The target is a DUF2442 domain-containing protein from Pseudomonadota, possibly a single domain of a longer chain. Its site combines a strand and the adjoining loop with a neighboring loop and helical surfaces. The binder is an 87-residue minibinder. All structures and binding outcomes described here are model predictions, not experimental measurements.

Target sequence: MAIQATVTTVYGEERLLYIRLNNMETSNHGVTSQAKFRGFLSMEAYDNKNHFMWEQDIEFIADVSQPLWPQAYEALKAEADLTDAVDLMD

Starting binder sequence: SQKDAEAFALLLLSWAKGKLSKEEVIKKAKKVLKDNKDLLEDLLQLLSGPGDFKYRFSDDNRVIYVSYDGKDITVEVEVELDIDEED

Structure prediction before any mutation:
């Protein structure tokens, strides 16, 4: 699961990146969940283990009765203002 | 057993990603974890709703940490090796 969206890279350039959930921590009792996302030049760059060019930590309240990963991606789109985001299904 | 812990982690991950419903996970878990009652009960509790649980997935989802009731379960999983067991 991934998205493609325009972000400002660590080098200061706005670029369309392949963004994936890197890791997440979720609690089911009133505690804010945390997720880390990383952006790569492309899916191929990710598969080749190239270094990420963008990283974003987000916090959100998860509904642990539902799948967690879709909630993290929607929270990223809202918090990072990724209005051009496109969902990629691998 | 490491095999049972890997099955536990893969089932939990499949649910978290939305690949399997809770009912599909429970059905597979009862078959795969039948010889590990403690892990099966832990998985069922994690899926059943509110409680004092914490889930944590490491970089690239290769390690899964689960913490509940002061217990920690850590599993290292190579995602590409067990695709066929997630039918």
């Amino acid at each position: 699961m991934a998205i493609q969206a325009t972000v400002t890279t660590v080098y200061g350039e706005e670029r369309l990146l392949y963004i994936r959930l890197n890791n997440m921590e979720t609690s089911n009792h009133g505690v804010t969940s945390q997720a880390k996302f990383r952006g790569f030049l492309s899916m191929e760059a990710y598969d080749n283990k190239n270094h990420f060019m963008w990283e974003q930590d987000i916090e959100f309240i998860a509904d642990v009765s539902q799948p967690l990963w879709p909630q993290a991606y929607e929270a990223l789109k809202a918090e990072a203002d990724l209005t051009d985001a496109v969902d990629l299904m691998d | 057993s490491q095999k049972d812990a890997e099955a536990f982690a893969l089932l939990l991950l499949s649910w978290a990603k939305g690949k399997l419903s809770k009912e599909e996970v429970i059905k597979k878990a009862k078959k795969v974890l039948k010889d590990n009652k403690d892990l099966l009960e832990d998985l069922l509790q994690l899926l059943s709703g509110p409680g004092d649980f914490k889930y944590r997935f490491s970089d690239d989802n290769r390690v899964i940490y689960v913490s509940y009731d002061g217990k920690d379960i850590t599993v290292e999983v190579e995602v590409e090796l067990d695709i066929d067991e997630e039918d």

Each mutant is compared with the parent sequence, the best binder design up to that point.

The first mutant carries W15F and K17S in the binder's first helix. The starting design docks in no reliable way, so neither original residue has assignable contacts. For binding, the pair is predicted to be neutral. Phe15 lies against target Ser65, Gln66 and Pro67, and Ser17 against target Trp69, but these contacts bring no clear advantage, and the parent sequence stays.

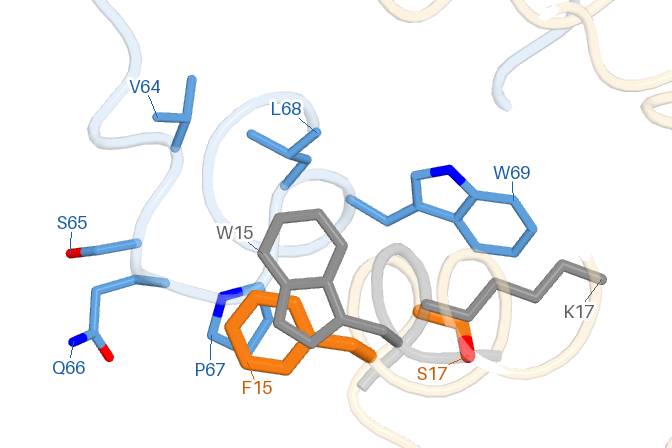
W15F and K17S beside target Val64 to Trp69, with old side chains gray, new ones orange and target residues blue. The close-ups each come from a single predicted structure, whose polar contacts are dashed; some don't hold up in repeat predictions, and the text doesn't count them.

K17Q is next combined with Y55V in the binder's first strand, again without known contacts for the old residues. In this variant, the modelled interaction is strengthened, and it becomes the parent sequence. Gln17 rests on target Trp69, while Val55 forms a backbone hydrogen bond with target Thr26. Valine's preference for strands may help, although the two mutations are not separated.

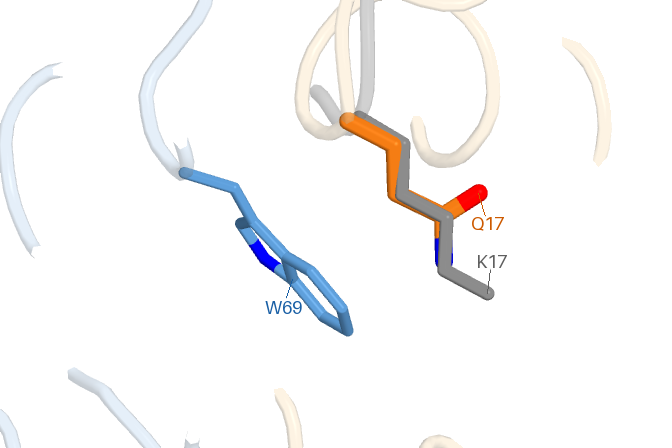
K17Q beside target Trp69.

G51A and F57I replace a loop glycine that grazes target Asn28 and a phenylalanine whose backbone bonds to target Met24. The prediction: a worse binder, which is set aside. No reliable pose remains. Loss of either the glycine's flexibility or the aromatic ring could be responsible.

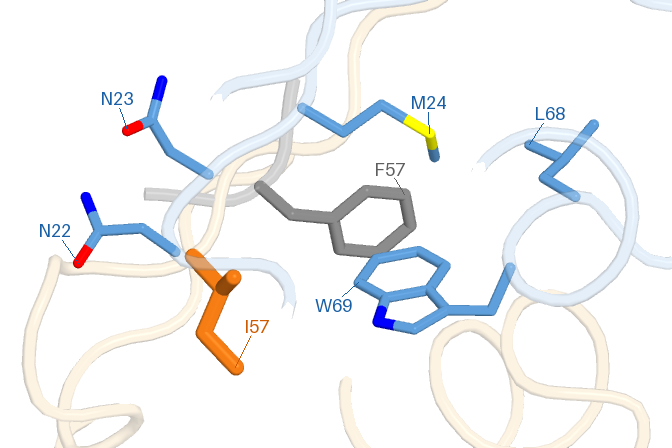
F57I with target Asn22, Asn23, Met24, Leu68 and Trp69.

S58Q lengthens a strand residue in marginal contact with target Asn22 and Asn23. If it is introduced, binding is expected to improve, so it joins the parent sequence. Gln58 is just as loosely engaged, and its own contacts do not explain the gain. Nearby, binder Asp60 now meets target Tyr46.

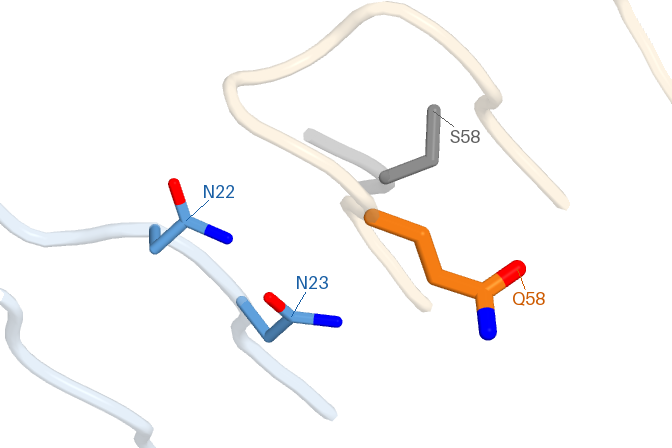
S58Q beside target Asn22 and Asn23.

F53I alters a loop residue that lies against target Val64 and forms a backbone hydrogen bond with target Asn28. For predicted binding, it is strongly detrimental and is rejected. The binder no longer docks convincingly. Since isoleucine is also hydrophobic, the size or flat shape of the ring probably matters.

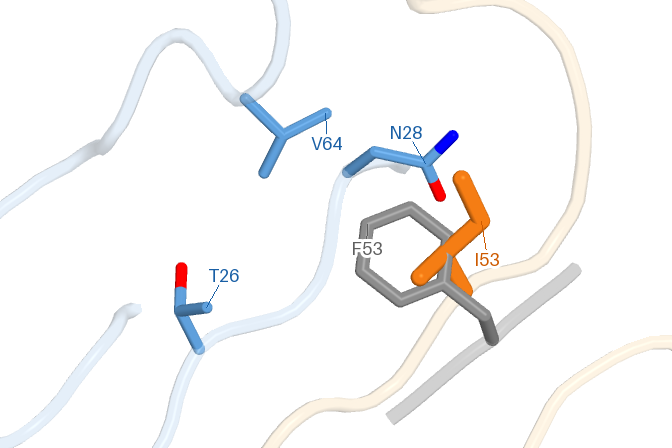
F53I with target Thr26, Asn28 and Val64.

G18M and Q58D change residues that only brush the target, at Pro67 and at Asn22 and Asn23, respectively. In this variant, the computed interaction is greatly strengthened, and both are retained. Met18 covers target Pro67 and Pro70, and Asp58 hydrogen-bonds to target Asn23. The pose shifts: binder Pro50 reaches target His29, Phe53 gains target Leu68 but loses its bond to Asn28, and Lys54 trades a salt bridge with target Glu25 for contact with Ser27. Both nonpolar burial and the new hydrogen bond plausibly contribute.

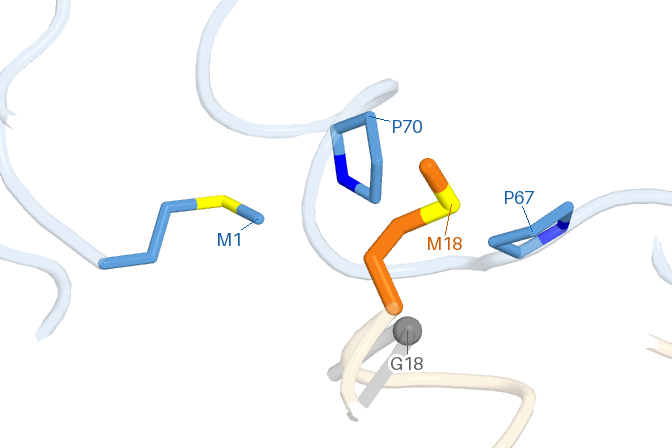
G18M with target Met1, Pro67 and Pro70.

R56I and D60E replace an arginine lying against target Glu25 and an aspartate that hydrogen-bonds to target Asn22 and pairs with target Arg38. The predicted result: a far worse binder, not carried forward. It has no dependable pose. Isoleucine removes a positive charge beside an acid, and glutamate may overreach the aspartate's partners; either could account for the loss.

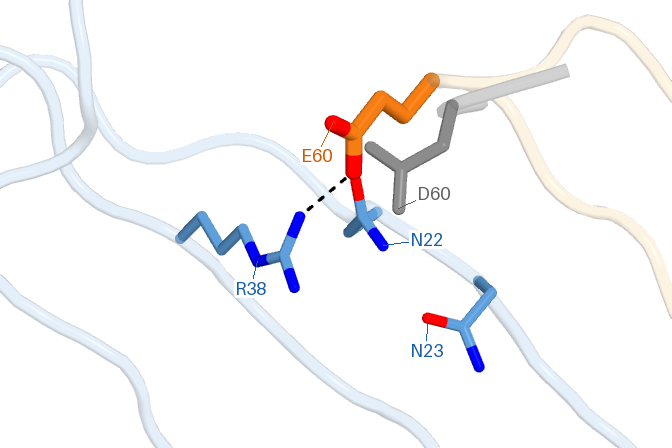
D60E with target Asn22, Asn23 and Arg38.

A16V and L47F enlarge two helical residues. Ala16 contacts target Leu68 and Trp69 and hydrogen-bonds to their backbone, whereas Leu47 skims target Ser65. With both introduced, binding is expected to weaken sharply, and the parent sequence stands. Val16 keeps these contacts, but Phe47 has no stable partner. Binder Ile64 leaves target Trp69, and binder Arg62 loses its bond to target Tyr46 and approaches the like-charged Lys49. Added bulk may disturb the seating of the binder.

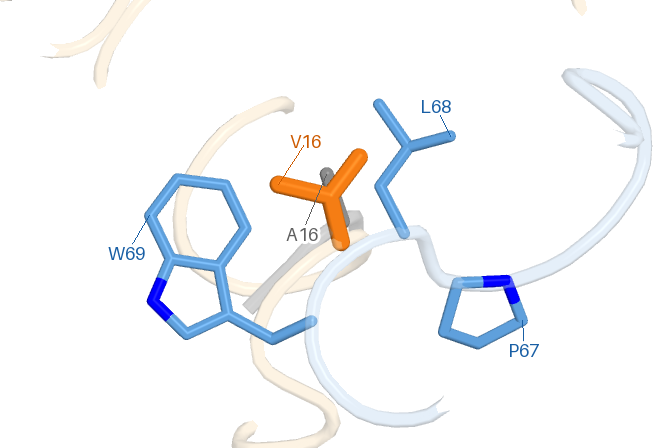
A16V with target Pro67, Leu68 and Trp69.

A16E changes the same alanine, together with S48E at a position without lasting target contact. For modelled binding, the pair is detrimental and is dropped. Glu16 still bonds to the target backbone, but binder Pro50, Phe53 and Val55 lose target His29, Leu68 and Trp69, respectively. A larger, charged residue may fit poorly against this nonpolar patch.

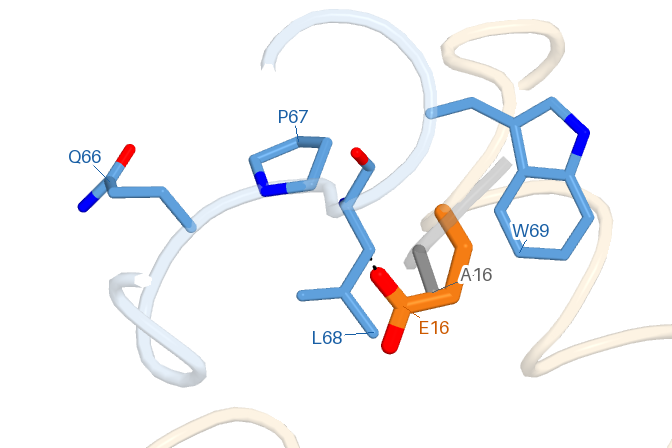
A16E with target Gln66 to Trp69.

N36D and P50R alter two binder loops, where Asn36 has no consistent partner and Pro50 rests on target His29. In this variant, the predicted interaction is strengthened, making it the parent sequence. Neither new residue engages the target steadily. Instead, binder Asp52 settles against target Asn28 and His29 and hydrogen-bonds to the His29 backbone, suggesting an indirect effect, perhaps through loop rearrangement.

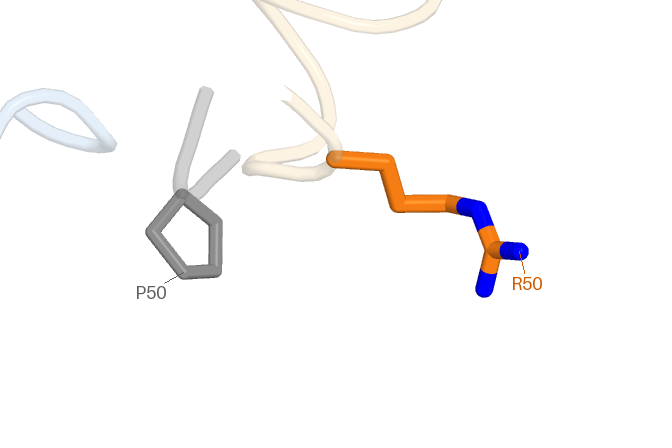
P50R, with the old binder overlaid on the new pose and no target residue near enough to draw.

F53I is then paired with F57Y. Phe53 contacts target Val64 and Leu68, while Phe57 lies against target Leu21, Asn22, Asn23 and Trp69 and bonds to the Met24 backbone. The computed outcome: a much worse binder, which is discarded. Ile53 loses target Leu68, and Tyr57 loses target Leu21 and Asn23. Binder Val55 and Ile64 also leave target Trp69, consistent with a loosened hydrophobic cluster.

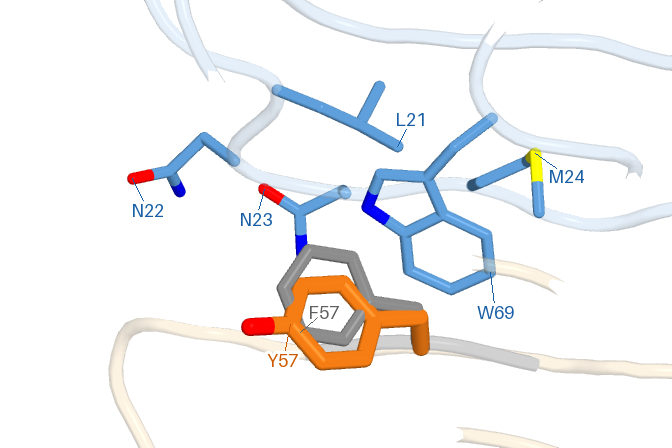
F57Y with target Leu21 to Met24 and Trp69.

F57Y is also combined with W15F, replacing a tryptophan that covers target Ser65, Gln66 and Pro67. If these are introduced, binding is predicted to weaken greatly, so neither is kept. Both new rings preserve the old contacts. Some interactions appear elsewhere, but binder Asp52, Val55 and Arg62 lose contacts with target His29, Trp69 and Tyr46, respectively. The added hydroxyl may be hard to accommodate, though the smaller ring at 15 could also contribute.

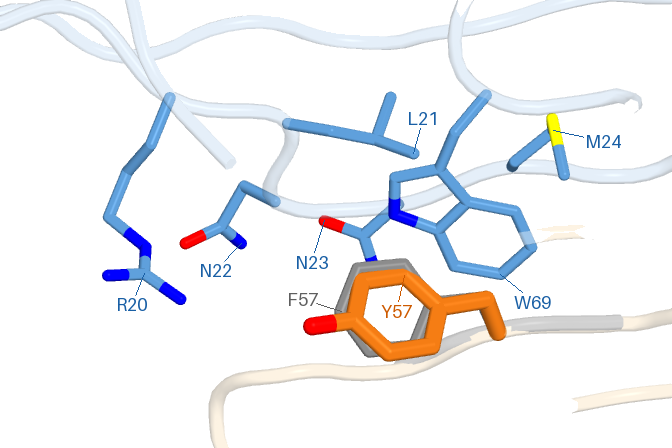
F57Y with target Arg20 to Met24 and Trp69.

W15F next accompanies A16S, at the alanine that touches target Trp69 and bonds to the Leu68 and Trp69 backbone. For predicted binding, this pair is detrimental and is not adopted. Local contacts persist and binder Lys22 gains a bond to the target Ser65 backbone, although binder Asp52 no longer rests on target His29. The contacts offer no clear explanation.

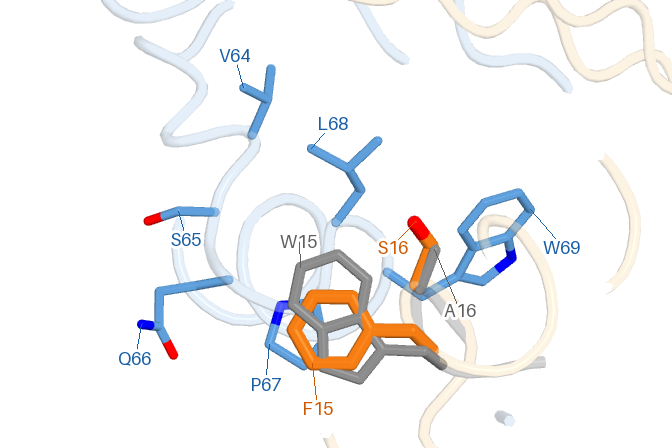
A16S and W15F with target Val64 to Trp69.

D58Q restores glutamine in place of the aspartate bonded to target Asn23. In this variant, the modelled interaction is greatly weakened, so Asp58 stays. Gln58 only grazes target Asn22 and Asn23, and the pose shifts, separating binder Met18 from target Met1 and binder Asp52 from target Asn28 and the His29 backbone. This single mutation isolates the value of Asp58, whose short carboxylate side chain probably fixes the strand's position.

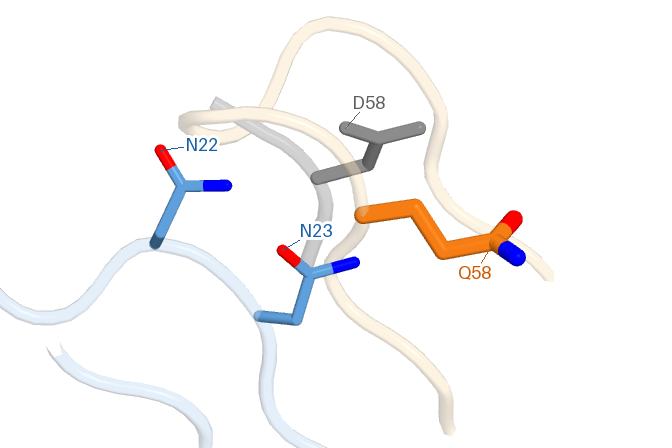
D58Q beside target Asn22 and Asn23.

G51L and F53I replace a glycine at the fringe of target Val64 and the ring contacting target Val64 and Leu68. The prediction: a far worse binder, leaving the parent sequence unchanged. Leu51 finds no steady partner, and Ile53 keeps only target Val64. As in the earlier F53I mutants, the missing ring is a likely cause.

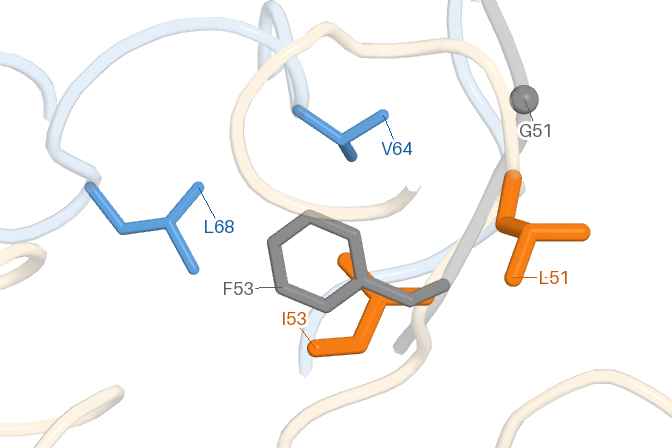
F53I and G51L with target Val64 and Leu68.

N61A and E86N change loop residues with no persistent target contacts. If they are introduced, binding is expected to stay about the same, and they are not retained. Both positions remain unengaged, which probably explains the tolerance, while contacts around target Ser27 to His29 reshuffle.

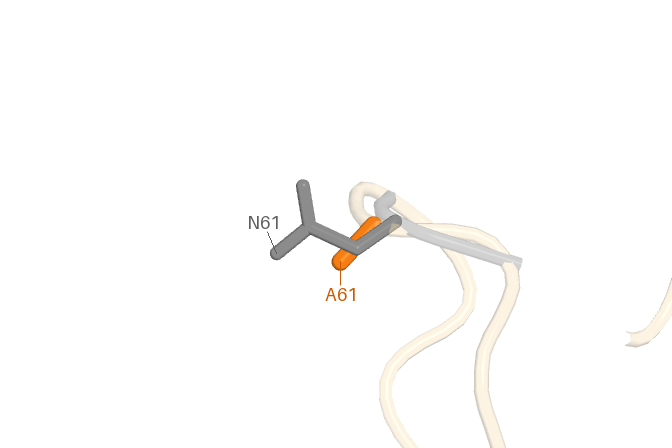
N61A, with no target residue near enough to draw.

The best design overall carries K17Q, G18M, N36D, P50R, Y55V and S58D. It has a confidently modelled interface and is predicted to bind far better than the starting design.

Final binder sequence: SQKDAEAFALLLLSWAQMKLSKEEVIKKAKKVLKDDKDLLEDLLQLLSGRGDFKVRFDDDNRVIYVSYDGKDITVEVEVELDIDEED

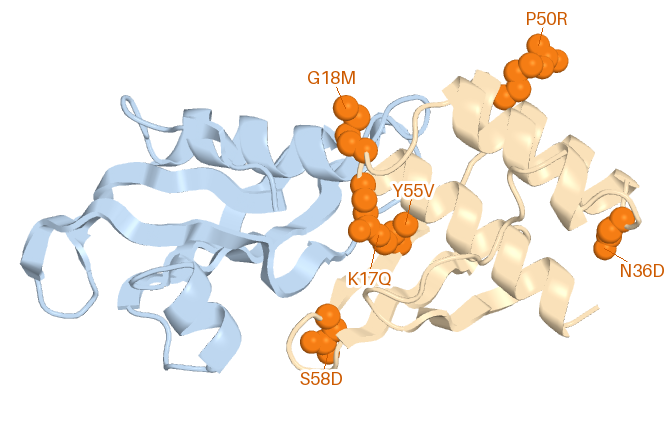
The final complex, with the target pale blue, the binder pale orange and side chains that differ from the start as orange spheres.

The predictions favor a binder strand that pairs with the target backbone, through Val55 to target Thr26, Phe57 to Met24 and Asp59 to Asn22. Short acidic side chains suit the surrounding polar groups: Asp58 for target Asn23, Asp60 for target Asn22 and Arg38, and Asp52 for the target His29 backbone. Binder Asp59 and Arg62 add hydrogen bonds to target Tyr46.

The models also favor largely nonpolar cover for target Trp69, supplied by binder Leu13, Ala16, Gln17, Val55, Phe57 and Ile64. Binder Phe53 spans target Val64 and Leu68, while binder Trp15 and Met18 cover target Pro67 and its neighbors. The clearest substitutions to avoid are isoleucine at 53 and glutamine for Asp58. Enlarging Ala16 or Gly51, or replacing Phe57, Arg56 or Asp60, also appears unfavorable, although these changes occur only alongside other mutations.